# Mutations in a minibinder against a YolD-like protein

The target is a YolD-like family protein from Bacillaceae.

Target sequence: MAIRDRGKIKWAAAYLQPEQAKMQRDLWLDTERIRKPIIDEHQAEEFDLRIIYSMEYNHSVKLTVWDDGFIHDINGRVHYVDPITHKLHIEVKPGEFERVAFDSVVGVKVVD

Starting binder sequence: QSLARLIRFLREAGRSPGKPSPRLFRQALEYFEEIIRSGASPREKREAYRMIYLFYRRYYRAQ

Structure prediction before any mutation:
């Protein structure tokens, strides 16, 4: 039943409280999430070799990263490899680093 | 033991197809740490980073 309070028509979506609005946004984000792209063994090897090539010649890379259902790009140079936490440390600006999990990388392009 | 031998070990371990044993992986990490803690040049340390990355990826990629 729509309840009119002080002359207003109550619409469930239009009158969501902050907590309910967050829940609706989270539900919408869940519908937009994609499964992690499957990279076959040859593609994965090629991407890893591109990373290693960029480290050898100090080229920048554009990494396509899947994180919690969404894809975004990280551009920079591979500064450090942490084999314990399994993270690449990418210098995106002088002195500024992004930490990228090895398994989150779904694309690599070397930028000369 | 020479640094070149440790780097060669890491390179060979990373080139092998299939999963190395947990023992082999631990050995590779020990050699990697030795290189990083040594007086090796920045270029040699960067090669160790490249090799340990490739070794890890080939060991764990099937996931």
């Amino acid at each position: 039943m729509a309840i009119r309070d002080r002359g207003k028509i109550k619409w469930a979506a239009a009158y969501l409280q902050p907590e309910q609005a967050k829940m609706q946004r989270d539900l919408w984000l869940d519908t937009e999430r994609i499964r992690k792209p499957i990279i076959d063994e040859h593609q994965a090897e090629e991407f890893d070799l591109r990373i290693i090539y960029s480290m050898e010649y100090n080229h920048s890379v554009k990494l396509t990263v899947w994180d919690d259902g969404f894809i975004h790009d990280i551009n920079g140079r591979v500064h450090y490899v942490d084999p314990i936490t399994h993270k690449l440390h990418i210098e995106v600006k002088p002195g500024e680093f992004e930490r990228v999990a090895f398994d989150s990388v779904v694309g690599v392009k070397v930028v000369d | 033991q020479s640094l070149a031998r440790l780097i060669r070990f890491l390179r060979e371990a990373g080139r092998s197809p299939g999963k190395p044993s947990p023992r082999l992986f631990r050995q590779a990490l020990e050699y990697f740490e030795e290189i990083i803690r040594s007086g090796a040049s920045p270029r040699e340390k960067r090669e160790a980073y490249r090799m340990i990355y490739l070794f890890y990826r080939r060991y764990y990629r099937a996931q």

All structures, and all gains, losses and ties in binding, are computed estimates rather than measurements.

## 1. Mutant F32H/E47M/Y49N/Y56W

In the starting binder, Phe32 on helix 2 touches target Pro83. On helix 3, Glu47 has no steady partner, Tyr49 lies against target Tyr80 and Val81, and Tyr56 meets target His86 and Phe102, hydrogen-bonding to the histidine.

Introduced together, the mutations improve predicted affinity, and all are kept. His32 and Asn49 rest on target Tyr80, Asn49 hydrogen-bonds to the backbone of target His79, and Met47 reaches target Glu56. Trp56 loses the hydrogen bond but additionally covers target Val81 and Pro83. Backbone bonding and broader packing may both help, though neither is isolated.

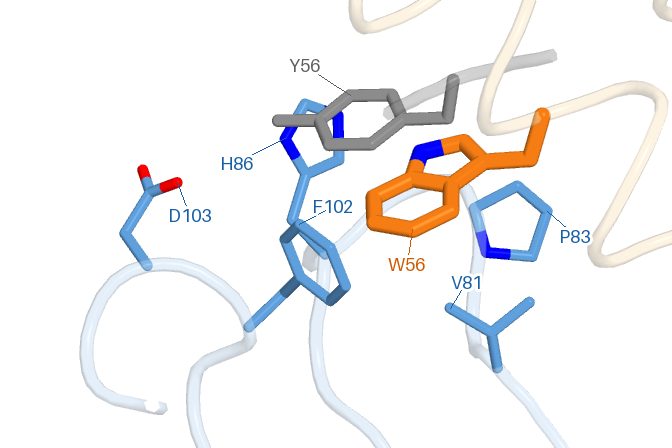
Y56W (old side chain gray, new orange) with target Val81, Pro83, His86 and Phe102 (blue). In every panel, a dashed line is a polar contact in that particular model; the discussion ignores those that don't recur across predictions.

## 2. Mutant N49Y/W56Y/Y59F/Y60R

Binder positions 49 and 56 revert to tyrosine, alongside changes to the noncontacting Tyr59 and to Tyr60, which engages target His86, Phe102 and Asp103. As a set, these appear to strongly disfavor predicted binding. No reliable complex emerges, so the cause cannot be assigned.

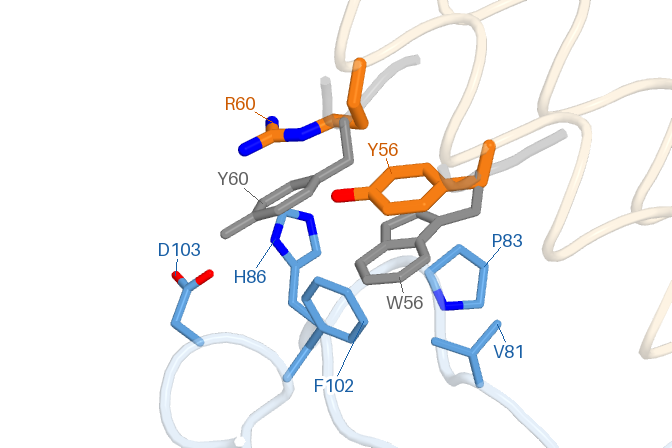
W56Y and Y60R overlaid on the earlier pose, with target Val81, His86, Phe102 and Asp103.

## 3. Mutant R57I

Binder Arg57 lies against target Asp48 and Phe102, forming a salt bridge with the former. R57I is predicted to be about level with the best design so far and is not kept. Isoleucine touches both residues without the bridge, suggesting that packing matters more than charge here.

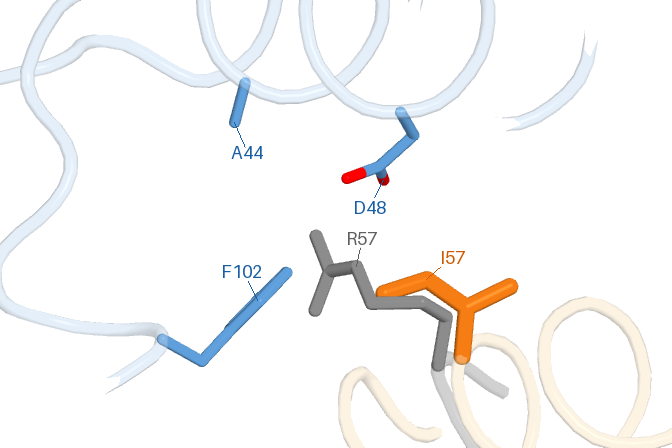
R57I with target Ala44, Asp48 and Phe102.

## 4. Mutant N49M

Binder Asn49 bonds to the target's His79 backbone and touches its Tyr80. The N49M variant is expected to bind much more weakly than the best design so far. It cannot be placed confidently, plausibly because methionine is longer and lacks the hydrogen-bonding amide.

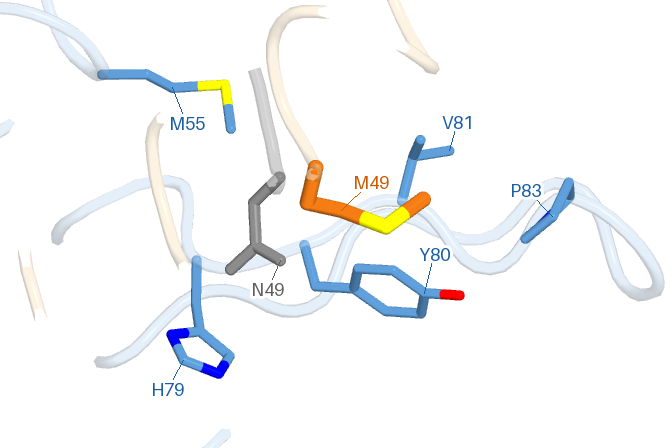
N49M overlaid on the earlier pose, with target His79, Tyr80 and Val81.

## 5. Mutant R46M/N49K/R50E/Y60I

Besides binder Asn49 and Tyr60, this mutant replaces Arg46, which bonds to the backbone of target Met55, and Arg50, which pairs with target Glu56. With these mutations, predicted affinity is severely compromised. The binding mode is unresolved; repulsion between Glu50 and target Glu56 may compound the loss of the asparagine.

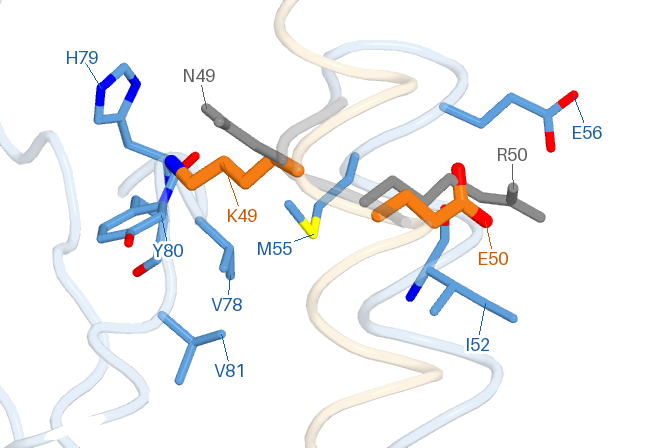
R50E and N49K overlaid on the earlier pose, with target Met55, Glu56, His79 and Tyr80.

## 6. Mutant Y53M/Y60F/R61N

Binder Tyr53 nestles among target Ile51, Ile52, Val81, Leu88 and Phe102 and hydrogen-bonds to target Asp48. Tyr60 bonds to target Asp103, and Arg61 pairs with target Glu41. Together, the mutations appear to greatly disfavor modelled binding. No dependable pose remains, perhaps because these polar links and a well-packed ring disappear at once.

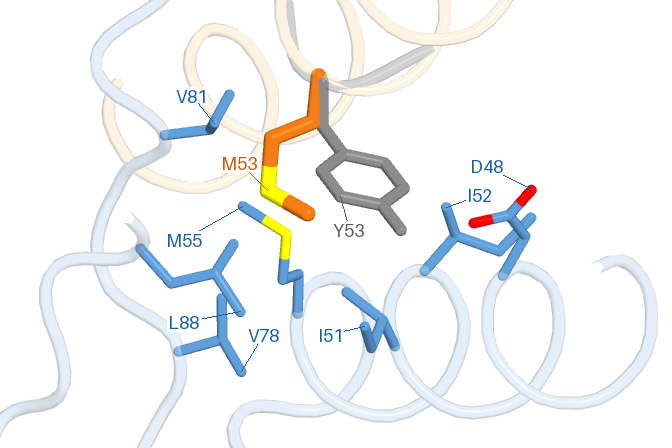
Y53M overlaid on the earlier pose, with target Asp48, Ile51, Val81 and Leu88.

## 7. Mutant H32M

Binder His32 leans on target Tyr80. In the prediction, H32M is probably far looser than the best design so far. Methionine only grazes that tyrosine, and Asn49 shifts its backbone bond from target His79 to Val81. The flat histidine ring may seat this edge better than a flexible chain.

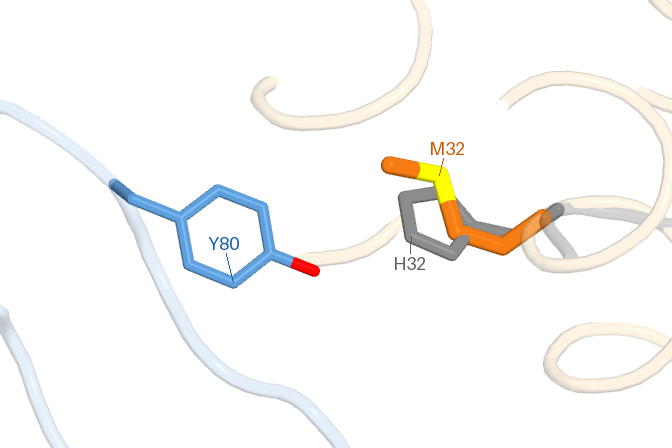
H32M beside target Tyr80, with the old binder overlaid on the new pose.

## 8. Mutant R46M/R57F/Y60Q

Binder Arg46 contacts target Met55 and Asn58, while Arg57 and Tyr60 make polar links to target Asp48 and Asp103, respectively. The variant is expected to bind far more weakly than the best design so far. It has no trustworthy pose, although methionine's inability to replace the Arg46 hydrogen bond could contribute.

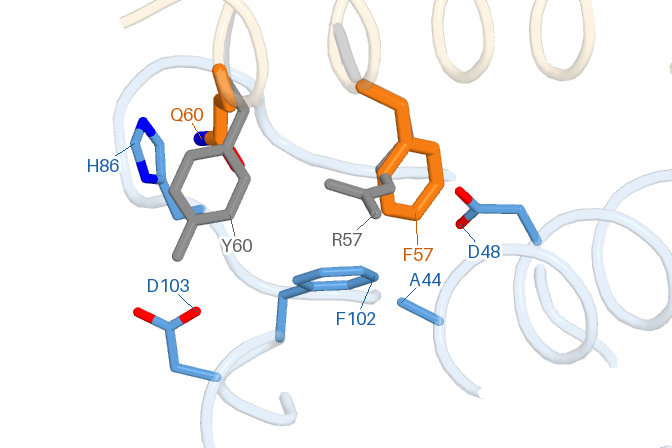
R57F and Y60Q overlaid on the earlier pose, with target Asp48, His86, Phe102 and Asp103.

## 9. Mutant L54R

Binder Leu54, on helix 3, touches target Ile52. Introduced into the binder, L54R improves predicted affinity and is carried forward. Arginine keeps that contact, while binder Glu33 and Ile36 engage target Tyr80 and Asn49 adds a bond to the backbone of target Val81. Binder Arg50 loses its salt bridge. Positive charge may suit the acidic target helix, but Arg54 forms no salt bridge itself.

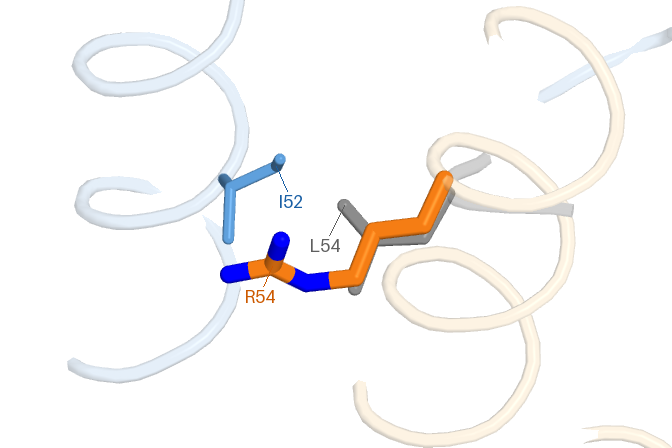
L54R with target Ile52.

## 10. Mutant L29V/P42K/N49Y/Y60A

Binder Leu29 touches target Pro83, Pro42 has no steady partner, Asn49 bonds to the target strand, and Tyr60 touches target His86. Collectively, the mutations appear to strongly disfavor predicted binding. No reliable pose is found; losing Asn49 is a likely contributor, given mutant 4.

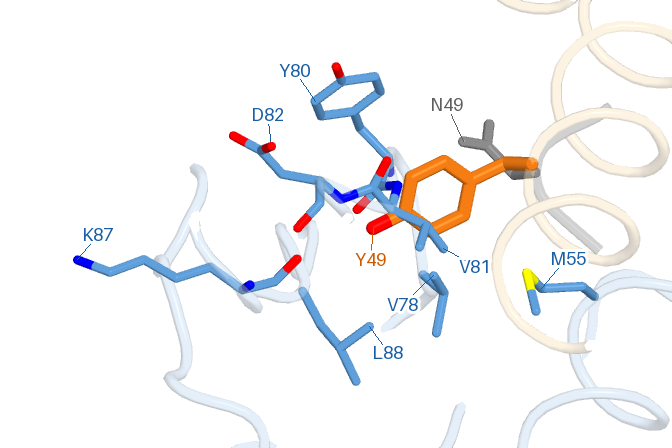
N49Y overlaid on the earlier pose, with target Met55, Tyr80 and Val81.

## 11. Mutant H32R/N49R/I52V/R61A

Binder His32, Asn49 and Ile52 cover target Tyr80 and Val81, and Arg61 now pairs with target Asp48. This combination is modelled as much looser than the best design so far. Its placement is uncertain, possibly because long arginines fit poorly against the target strand.

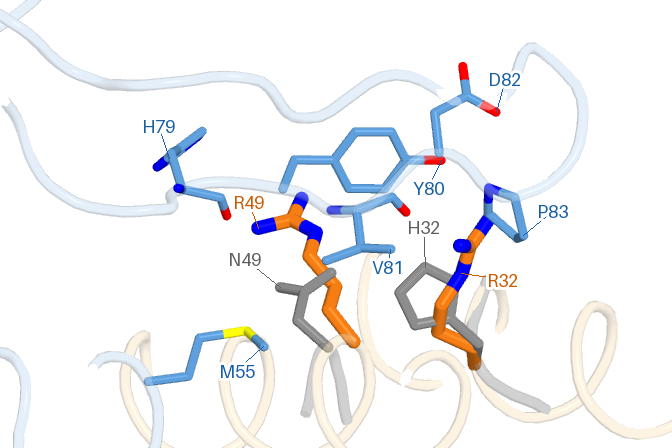
N49R and H32R overlaid on the earlier pose, with target His79, Tyr80 and Val81.

## 12. Mutant F25Y/P42R/Y60E

Binder Phe25 brushes target Pro83, Pro42 makes no lasting contact, and Tyr60 rests on target His86. The variant is expected to bind more strongly than the best design so far and replaces it. Tyr25 and Glu60 only skim those same partners and Arg42 has no steady one, so the contacts do not explain the gain.

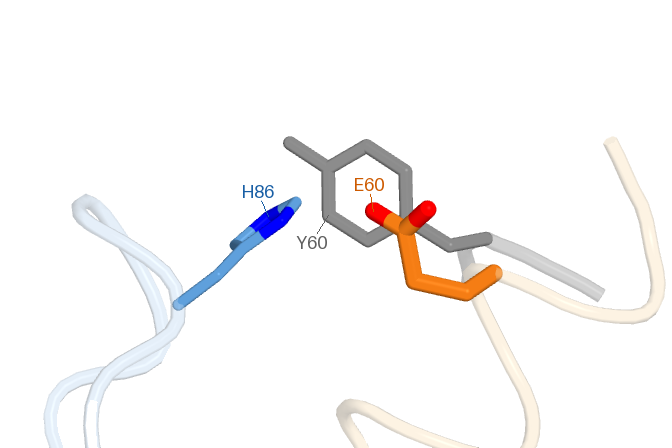
Y60E with target His86.

## 13. Mutant Q1S/I7R/R11E/L29V

Binder Gln1, and Ile7 and Arg11 on helix 1, lack steady target contacts; Leu29 on helix 2 touches target Pro83. Introduced together, the mutations raise computed affinity and are kept. Val29 touches target Pro83 and Ile84, Tyr25 bonds to the backbone of target Pro83, and Trp56 bonds to target His86. The smaller valine may let this target loop settle closer, though the other mutations could contribute.

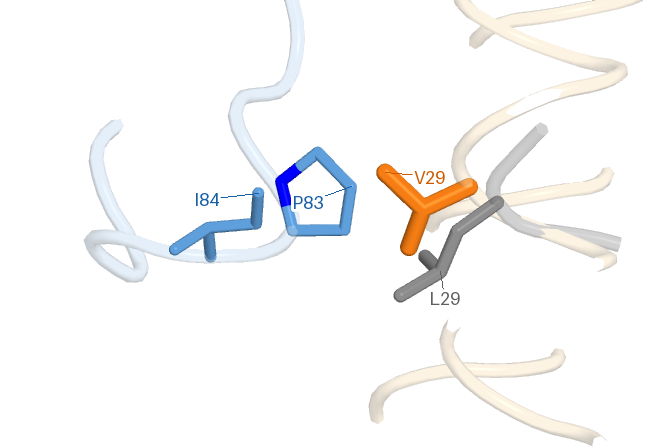
L29V with target Pro83 and Ile84.

## 14. Mutant E33H/R54I/W56Y/E60A

Binder Glu33 grazes target Tyr80, Arg54 touches target Ile52, and Trp56 and Glu60 meet target His86. As a group, the mutations appear neutral for predicted binding and are not adopted. Ile54 retains its partner, Tyr56 still covers target His86 and Phe102, and His33 and Ala60 disengage. A new salt bridge from Arg57 to target Asp103 may offset the losses.

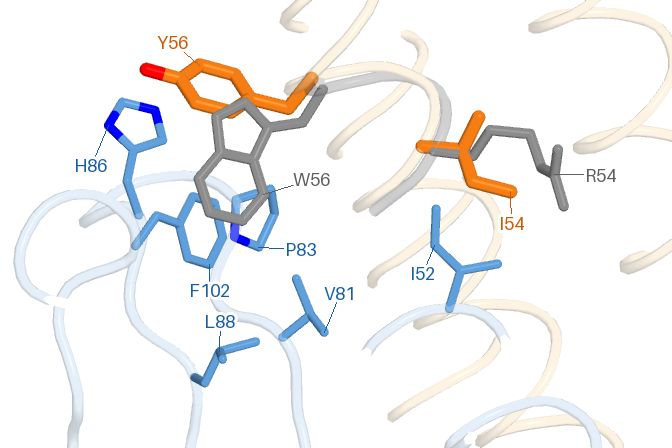
W56Y and R54I with target Ile52, Val81, His86 and Phe102.

## 15. Mutant R46N

Binder Arg46 bonds to the target's Met55 backbone and lies along its Met55 and Asn58. R46N is predicted to be far looser than the best design so far. Asparagine keeps the bond but misses target Asn58, and binder Met47, Ile52 and Trp56 lose some packing. Arginine's reach or charge therefore seems to matter beyond the hydrogen bond.

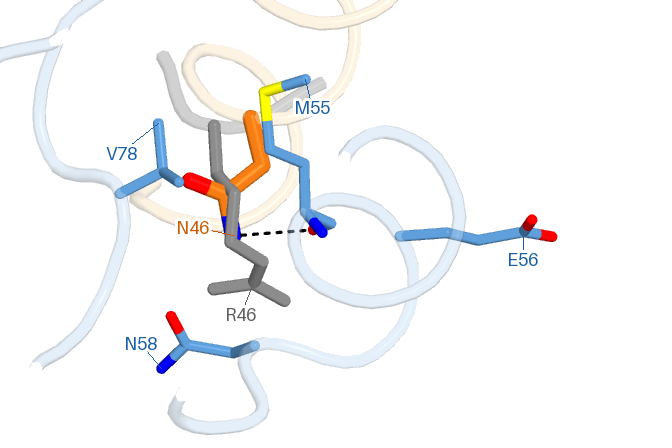
R46N with target Met55, Glu56, Asn58 and Val78.

## 16. Mutant Y25F/N49Q/R57L

Binder Tyr25 and Asn49 bond to the target backbone, and Arg57 pairs with target Asp48. The variant is expected to show much weaker binding than the best design so far. No confident complex forms. Glutamine preserves the amide but may be too long, although the lost hydroxyl and charge could also matter.

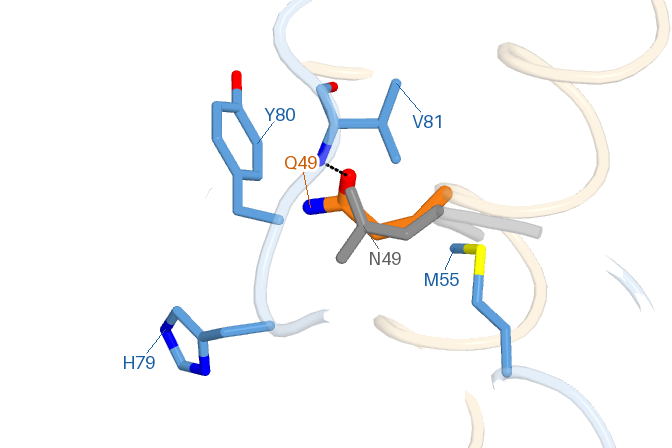
N49Q with target Met55, His79, Tyr80 and Val81.

## 17. Mutant F9I/R42P/N49Y/W56Y

Binder Phe9 has no steady target partner, Arg42 now pairs with target Glu91, Asn49 bonds to target His79 and Val81, and Trp56 bonds to target His86. With these mutations, computed affinity is badly compromised. Pro42 loses the salt bridge and Tyr56 the hydrogen bond, while Tyr49 bonds only to target His79. The bulkier residue at 49 may disturb the fit.

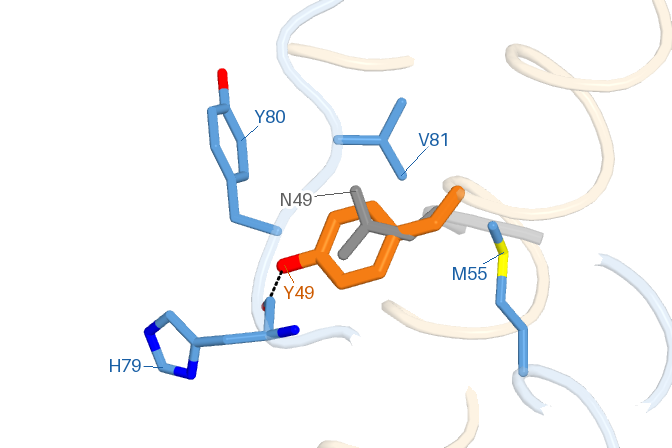
N49Y with target Met55, His79, Tyr80 and Val81.

## 18. Mutant Y25F/M47E/N49Y/W56Y

Binder Asn49 and Trp56 change again, with Tyr25, bonded to target Pro83, and Met47, resting on target Glu56. Taken together, the mutations appear to sharply disfavor predicted binding. Phe25, Tyr49 and Tyr56 pack without hydrogen bonds, Glu47 disengages, and Glu60 approaches the like-charged target Asp103. Lost polar links and repulsion plausibly share responsibility.

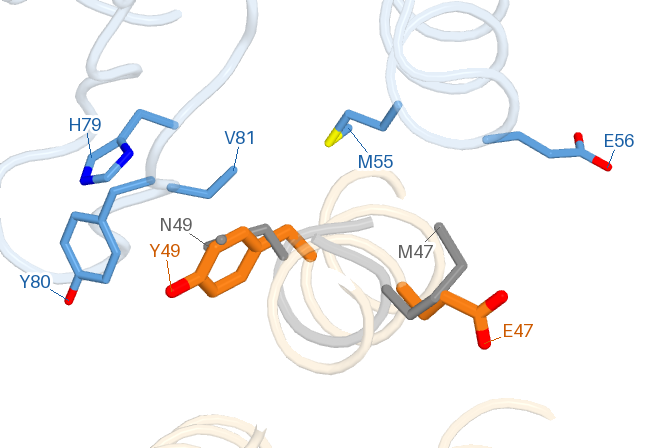
N49Y and M47E with target Glu56, His79, Tyr80 and Val81.

## Final design and what the target favors

Mutant 13 is the best overall, with far better predicted binding than the start. It carries Q1S, I7R, R11E, F25Y, L29V, F32H, P42R, E47M, Y49N, L54R, Y56W and Y60E.

Final binder sequence: SSLARLRRFLEEAGRSPGKPSPRLYRQAVEYHEEIIRSGASRREKRMANRMIYRFWRRYERAQ

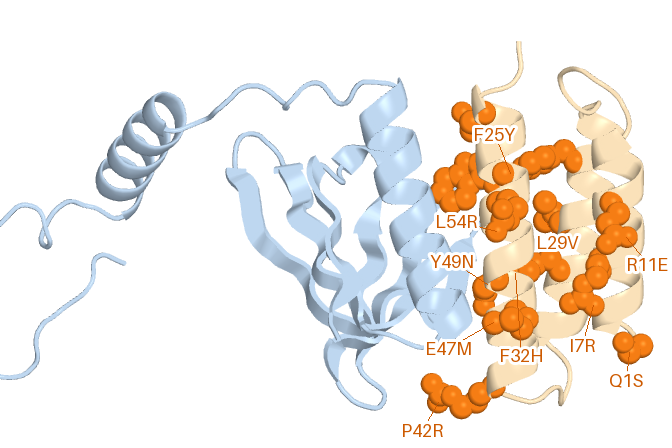
The final complex, with the target pale blue, the binder pale orange and mutated side chains as orange spheres.

The predictions favor an interface carried by binder helix 3 and supported by helix 2. Single mutations argue for a short amide, Asn49, bonding to the backbone of target His79 and Val81; a ring, His32, against target Tyr80; and a long cationic Arg46 across target Met55 and Asn58. Arginine is also preferred to leucine at binder position 54.

Evidence from combined mutations is less direct. It favors binder Tyr53 in the hydrophobic patch beside target Asp48, an aromatic residue at 56 over target His86 and Phe102, and Tyr25 and Val29 at the target's Pro83 loop. Binder position 57 tolerates isoleucine, and position 60 need not be aromatic.

The predictions disfavor larger side chains at binder position 49, methionine at 32 and shortening Arg46 to asparagine. More tentatively, they disfavor acidic residues at binder positions 47 and 50, which face target Glu56.